Substitutions in a minibinder against a Mediterraneibacter acetyltransferase

The target was a GNAT-family acetyltransferase from Mediterraneibacter, possibly one domain of the full protein. The site was largely helical, with neighbouring loop and strand residues. All structures and outcomes were computed, and no affinity was measured.

Target sequence: MKMMLRFVNARNDKKKLNEIKKLYDEAFPKEEQIPFWILRKASRTSTADLMQVYDDDLLVGFIHLVYFEDVVYLYYLAIEPDERGQGYGSKILQALRRRFTARRIILNIEVVDENCDNYEERKKRKEFYLKNGFREAGYSTREYGVEYEMLYLGGNVSYEEFLALIRKYFGRTLALMVKKNFKKA

Starting binder sequence: MSSSSDDDDEAFLRFLYDDFISSLTGKMTEEEEKEAKQWLRRQLLSYAQANYPDNKKLIEKLKKEVKQ

Predicted starting complex, target first:
């Protein structure tokens, strides 16, 4: 029965990497885009994975996961434009929950602010994650003039643990920048 | 040394820039290094706008660096 999504590591496959890059450029604001080669290089180590998501032979999206101890940070999740609105986002989160049953999963989202231009999109995105079992971690950071809050599944993750993950992925420099932008909710 | 002087603000950003680039030296191609530097300049500008909004001289300097 084909009820499960396939996660396929891009590794050094130029075709897969190009497909991910195209969706990455479309799905995220430029300000949120770290240089793509960083995602690629990190995913060649045990620190991270960069994977396409397939429903049977149909490419539906990609994910980027970053690991620190028992924490899994869902750094990027994007659905191919033609496959949006069909529940693939929820299916991916359910698959991640099954894959990481003994681990804590975190992600961050733009704080819902009724005064921002994309208020309805932010509200919908937060409701989507809450519906899938995520809960508020109780802290946020401010980046690019936008406040981001942390959500968790399977157990809360402290801000200090998040900083340690960032230090492992980016190094000390960006961890210091994140620390200075921290806000307790 | 004043923690709130305009010179202290810029010195901190220079420290962050140098530390980040130093951590990547020998681990990337020239093209990757150029991309990383440009990305970092944008991050430092964003940081300064959020944390040093009154340091207009620094912000304008950083804006010029991003355009290069």
């Amino acid at each position: 029965m084909k009820m499960m999504l396939r996660f396929v590591n891009a590794r050094n496959d130029k075709k897969k990497l190009n497909e991910i890059k195209k969706l990455y450029d479309e799905a995220f604001p430029k300000e949120e885009q770290i240089p793509f080669w960083i995602l690629r290089k990190a995913s060649r180590t045990s620190t991270a994975d960069l994977m396409q998501v397939y429903d049977d032979d149909l490419l539906v999206g990609f994910i980027h996961l970053v690991y620190f101890e028992d924490v899994v940070y869902l750094y990027y999740l994007a659905i191919e434009p033609d496959e949006r609105g069909q529940g693939y986002g929820s299916k991916i989160l359910q698959a991640l929950r099954r894959r990481f049953t003994a681990r804590r999963i975190i992600l961050n989202i733009e704080v819902v602010d009724e005064n921002c231009d994309n208020y309805e999109e932010r509200k919908k995105r937060k409701e989507f994650y809450l519906k899938n079992g995520f809960r508020e971690a109780g802290y946020s950071t401010r980046e690019y003039g936008v406040e981001y809050e942390m959500l968790y599944l399977g157990g809360n993750v402290s801000y200090e643990e998040f900083l340690a993950l960032i230090r492992k992925y980016f190094g000390r420099t960006l961890a210091l920048m994140v620390k200075k932008n921290f806000k307790k909710a | 040394m004043s923690s709130s002087s305009d010179d202290d603000d810029e010195a901190f950003l220079r420290f962050l820039y140098d530390d980040f680039i130093s951590s990547l030296t020998g681990k990337m191609t020239e093209e990757e290094e150029k991309e990383a530097k440009q990305w970092l300049r944008r991050q430092l500008l964003s940081y300064a706008q959020a944390n040093y909004p009154d340091n207009k001289k620094l912000i304008e300097k950083l804006k010029k660096e991003v355009k290069q």

The 68-residue binder began without a reliably modelled binding mode. Each mutant was built on and compared with the best design so far, called the reference. All substitutions were in the binder.

1. Engineered into the starting design, p.Asp19Val/p.Phe20Tyr loosened predicted binding. The substitutions removed a negative charge and added a hydroxyl in helix 1. Neither design docked convincingly, so no contacts could explain the decline.

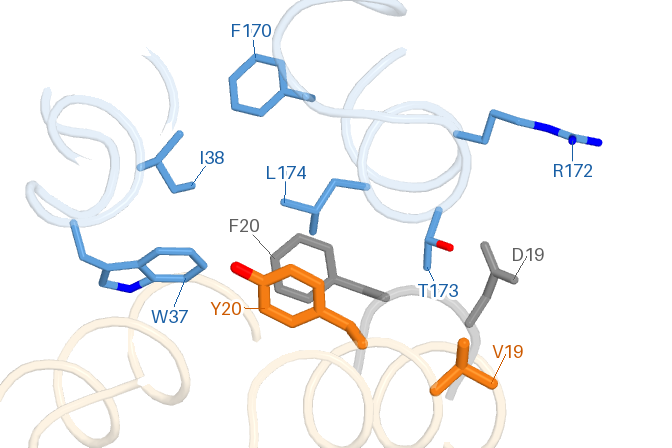
Substitutions p.Asp19Val/p.Phe20Tyr near target Arg172, Thr173 and Leu174, with old side chains gray, new ones orange and target residues blue. These views use one predicted model apiece and draw its polar contacts as dashes; some don't hold up in repeat predictions, and the text doesn't count them.

2. After p.Leu16Met/p.Tyr47Phe, predicted affinity was about the same. Both changes were conservative, one in each helix, and the binder's placement remained uncertain. Neither was kept.

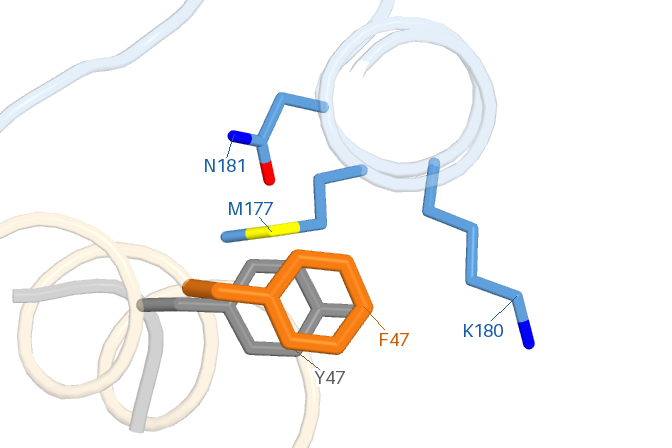
Substitution p.Tyr47Phe with target Met177, Lys180 and Asn181.

3. Set against the reference, p.Asp19Asn/p.Glu32Asn was inferior in modelled binding. An acid in each helix became a neutral amide, but there was still no dependable complex to interpret. The starting design remained the reference.

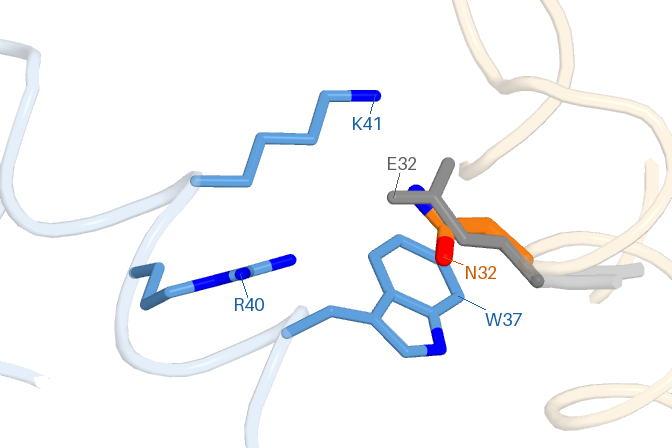
Substitution p.Glu32Asn with target Trp37, Arg40 and Lys41.

4. Introducing p.Gln43Lys/p.Tyr47Phe tightened predicted binding, and this mutant became the reference. Helix 2 now had a defined position. Lys43 formed a salt bridge with target Glu143 and both hydrogen-bonded to and rested against target Tyr144. Phe47 lay across target Met177, Lys180 and Asn181. Since Phe47 had brought no gain in mutant 2, the new charge pair was the likelier cause, although it was not tested alone.

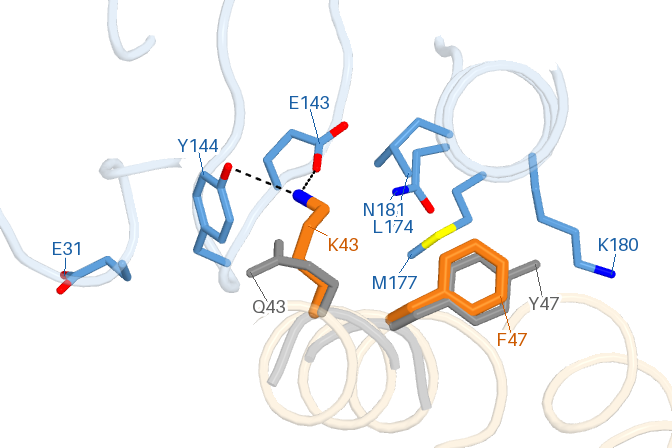
Substitutions p.Gln43Lys/p.Tyr47Phe with target Glu143, Tyr144, Met177, Lys180 and Asn181.

5. With p.Phe20Tyr/p.Glu35Lys, expected affinity was lower, and the pair was dropped. In the reference, Phe20 touched target Thr173 and Leu174, with a backbone hydrogen bond to Thr173, while Glu35 leaned on target Pro35. The mutant no longer settled in a clear orientation. Reversing a charge near a lysine- and arginine-rich surface may have hurt, but the two effects could not be separated.

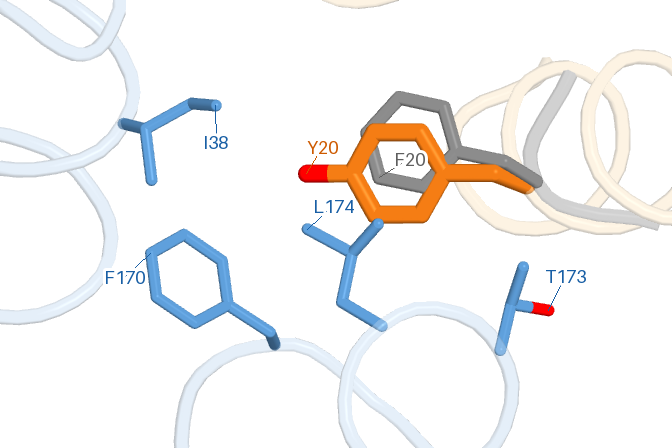
Substitution p.Phe20Tyr with target Ile38, Phe170, Thr173 and Leu174.

6. Compared with the reference, p.Leu16Tyr/p.Arg42His was predicted to bind less well and was discarded. Leu16 had nestled against target Thr173, Leu176 and Met177, and Arg42 had sat close to the like charge of target Lys30. Any relief of that repulsion was not enough, and the docking became unreliable. Tyrosine may have been too bulky for the leucine's place.

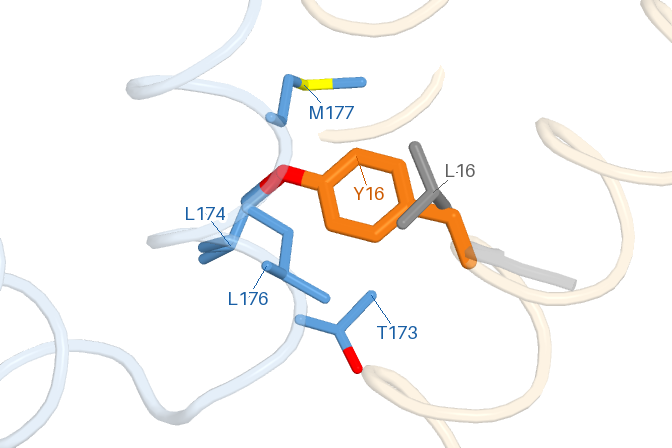
Substitution p.Leu16Tyr with target Thr173, Leu174, Leu176 and Met177.

7. Built into the reference, p.Phe20Tyr/p.Asn51His strengthened predicted binding and was carried forward. Tyr20 still met target Thr173 and Leu174, though without the backbone hydrogen bond, and binder Leu16 lost touch with target Leu176. His51 kept the asparagine's hydrogen bond to target Asn181 and added packing against target Lys180. A ring that could both pack and hydrogen-bond plausibly suited this spot. Tyr20 had also appeared in two poorer mutants, which pointed toward His51 without isolating it.

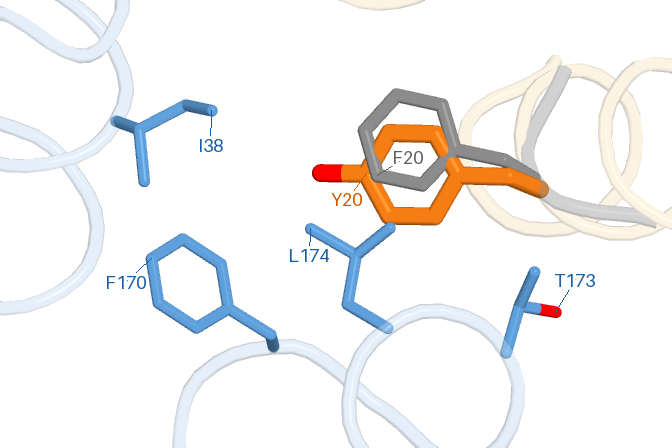
Substitution p.Phe20Tyr with target Ile38, Phe170, Thr173 and Leu174.

8. After p.Met28Arg/p.Glu32Asp, computed affinity was lower, and the reference stood. Loop residue 28 stayed against target Trp37, as did residue 32, and binder Ala36 joined them. However, Glu32 had formed salt bridges with target Arg40 and Lys41, whereas Asp32 reached only Arg40. Binder Lys27 also lost a backbone hydrogen bond to target Lys41. The shorter acid probably served this basic patch less well, and Arg28 may have added repulsion.

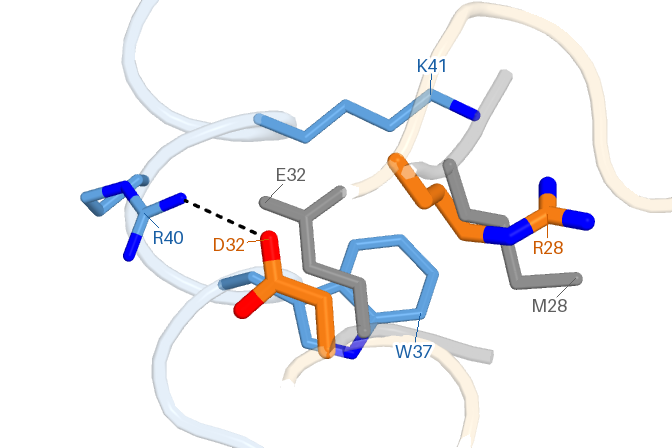
Substitutions p.Met28Arg/p.Glu32Asp with target Trp37, Arg40 and Lys41.

9. Set against the reference, p.Ala50Ile was superior in predicted binding and replaced it. Ala50 in helix 2 had made no consistent contact, whereas Ile50 reached target Arg142 on a strand. The larger nonpolar side chain presumably covered the hydrocarbon part of the arginine. The gain belonged to this substitution alone, and came even though binder Lys43 stopped packing against target Tyr144 and Met177.

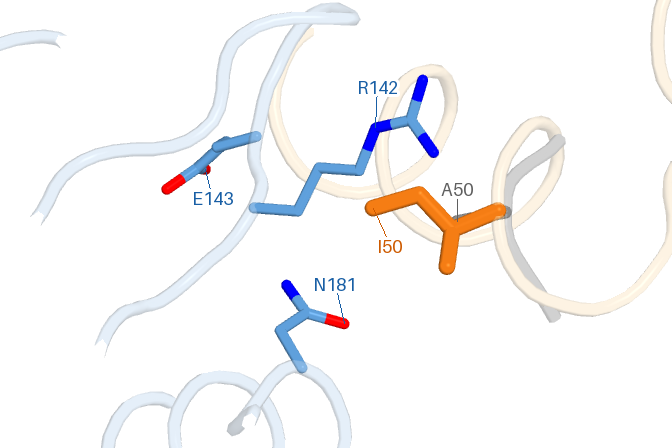
Substitution p.Ala50Ile with target Arg142, Glu143 and Asn181.

10. Engineered into the reference, p.Trp39Phe/p.Lys43Arg left predicted binding essentially unchanged and was not retained. Phe39 kept the tryptophan's contacts with target Ile34, Pro35, Phe170 and Leu174 but lost Ile38. Arg43 preserved the salt bridge to target Glu143 and gained a hydrogen bond and packing with target Tyr144. Either both swaps were tolerated or their effects cancelled.

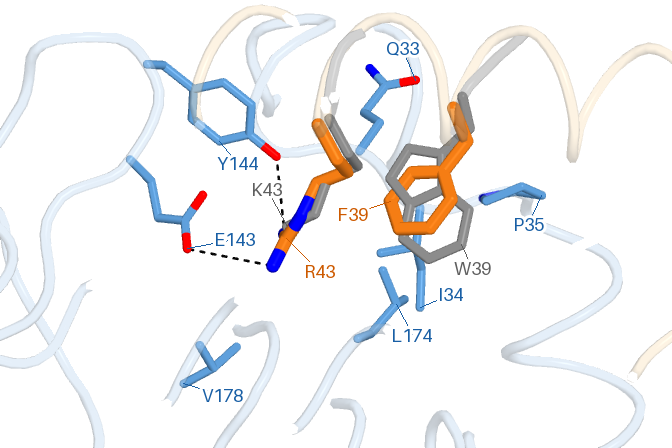
Substitutions p.Trp39Phe/p.Lys43Arg with target Ile34, Pro35, Glu143, Tyr144 and Leu174.

11. After p.Asp19Tyr/p.Lys43Ala, predicted affinity was far lower, and the mutant was rejected. Asp19 had paired with target Arg172 and hydrogen-bonded to target Thr173, while Lys43 had paired with target Glu143. With both charges gone, no credible binding mode remained. These salt bridges likely helped position the two helices, though their separate contributions were unknown.

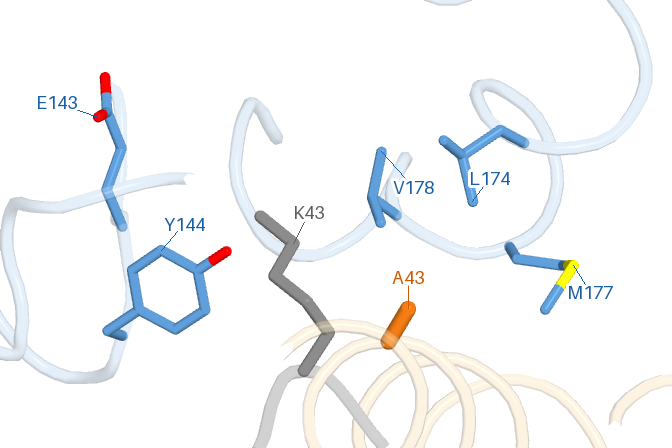
Substitution p.Lys43Ala with target Glu143, Tyr144, Leu174 and Met177.

12. Relative to the reference, p.Trp39Phe/p.Leu40Met showed superior modelled binding and was adopted. Phe39 held target Ile34, Pro35 and Leu174 while giving up Ile38 and Phe170. Leu40 had lacked a stable contact, but Met40 extended to target Leu174 and Met177. Its long, flexible side chain may have filled out this hydrophobic patch. Phe39 had given no net gain in mutant 10, hinting at Met40 or the combination.

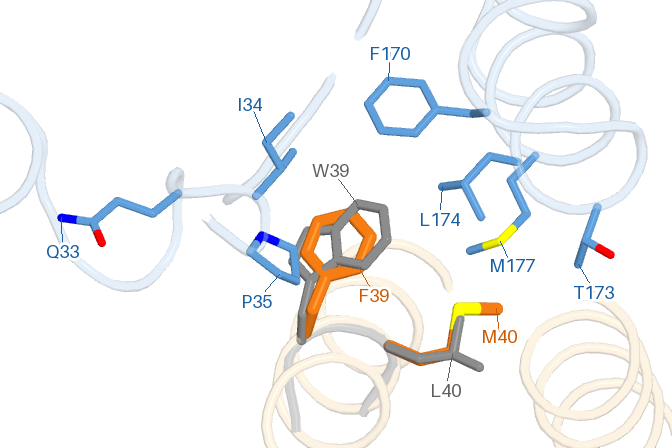
Substitutions p.Trp39Phe/p.Leu40Met with target Ile34, Pro35, Leu174 and Met177.

13. Introducing p.Lys27Arg/p.Phe47His weakened predicted binding, so neither was kept. In the loop, Lys27 had only grazed target Lys41, and Arg27 made a backbone hydrogen bond to it. His47 touched target Met177 and Lys180, just as Phe47 had. These contacts did not explain the loss, although a smaller, more polar ring may have suited the methionine less well.

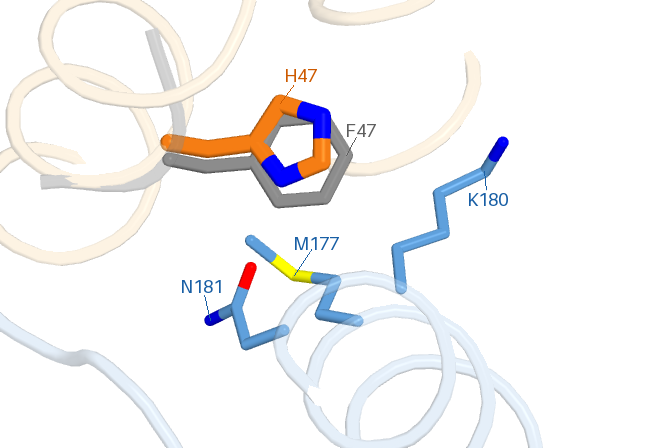
Substitution p.Phe47His with target Met177, Lys180 and Asn181.

14. With p.Leu16Glu/p.Leu24His, expected affinity was lower, and the reference was unchanged. Leu16 had sat against target Thr173 and Met177, and Leu24 against target Trp37. Their polar replacements in helix 1 only brushed those surfaces. Binder Met40 also lost target Met177. Binder Glu35 gained a hydrogen bond to target Trp37, which apparently could not make up for the lost nonpolar packing.

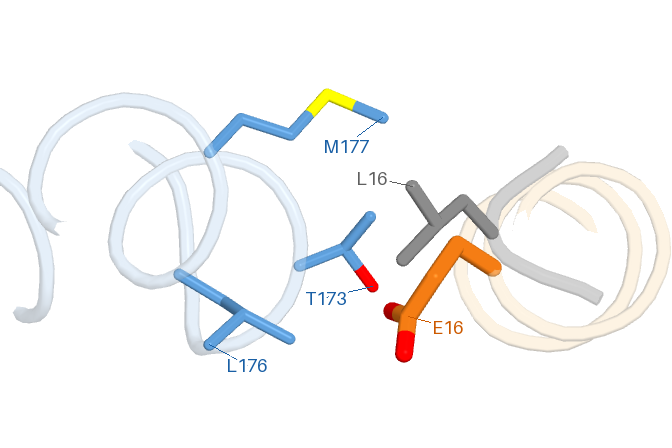
Substitution p.Leu16Glu with target Thr173, Leu176 and Met177.

15. Set against the reference, p.Leu16Phe/p.Glu32Asp was far inferior in predicted binding and was discarded. Phe16 added target Leu176 to the leucine's contacts, but binder Met40 lost target Met177, perhaps crowded out by the ring. Asp32 stayed on target Trp37 yet bridged to neither Arg40 nor Lys41. As in mutant 8, aspartate seemed too short, though either substitution could have contributed.

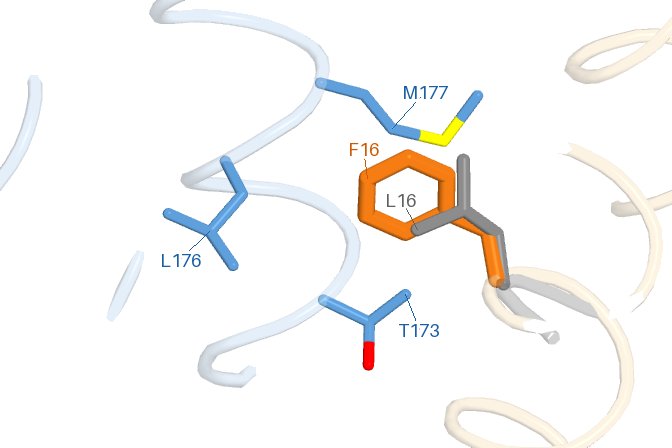
Substitution p.Leu16Phe with target Thr173, Leu176 and Met177.

16. Engineered into the reference, p.Phe39Trp/p.Arg42Met roughly preserved predicted binding and was not carried forward. Trp39 regained target Phe170. Met42 touched target Lys30 without the arginine's like charge and also reached target Glu31. Meanwhile, binder Met40 lost target Leu174 and Met177, and binder Lys43 lost its packing against target Glu143. Gains and losses may have balanced.

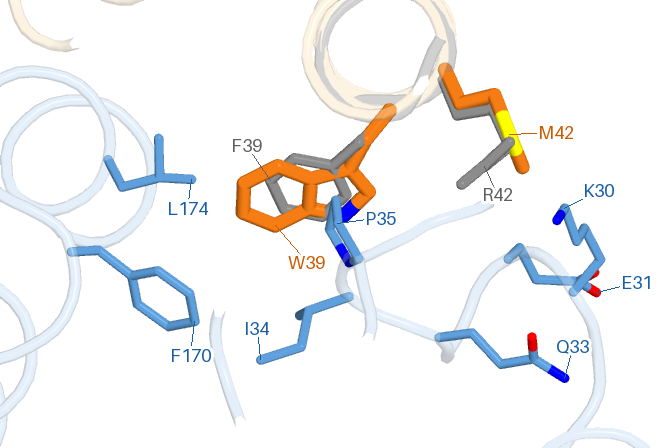
Substitutions p.Phe39Trp/p.Arg42Met with target Lys30, Glu31, Ile34, Pro35, Phe170 and Leu174.

The best design was mutant 12, carrying p.Phe20Tyr/p.Trp39Phe/p.Leu40Met/p.Gln43Lys/p.Tyr47Phe/p.Ala50Ile/p.Asn51His. It had a confidently modelled interface and was predicted to bind far better than the start.

Final binder sequence: MSSSSDDDDEAFLRFLYDDYISSLTGKMTEEEEKEAKQFMRRKLLSFAQIHYPDNKKLIEKLKKEVKQ

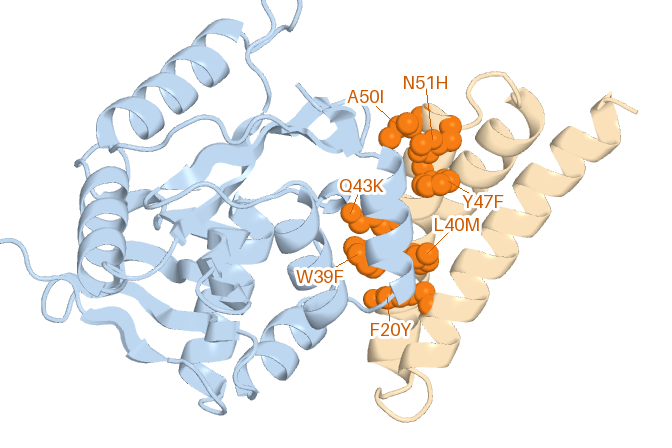
The final complex, with the target pale blue, the binder pale orange and side chains differing from the start as orange spheres.

Overall, the predictions favored a hydrophobic centre flanked by complementary charges. At the centre, binder Leu16, Tyr20, Met40 and Phe47 covered the target helix bearing Thr173, Leu174 and Met177. An aromatic at binder position 39, phenylalanine or tryptophan, met target Ile34 and Pro35, while binder Leu24 and Met28 lay against target Trp37.

Around this centre, the favored binder residues were aspartate at 19 for target Arg172, glutamate at 32 for target Arg40 and Lys41, and lysine or arginine at 43 for target Glu143. Toward the end of helix 2, isoleucine at 50 suited target Arg142, and histidine at 51 suited target Lys180 and Asn181.

The predictions argued against removing those charges, shortening Glu32, placing an aromatic or acid at 16, or putting histidine at 24 or 47. All of these warnings came from paired substitutions, so the blame on any single position remained an inference.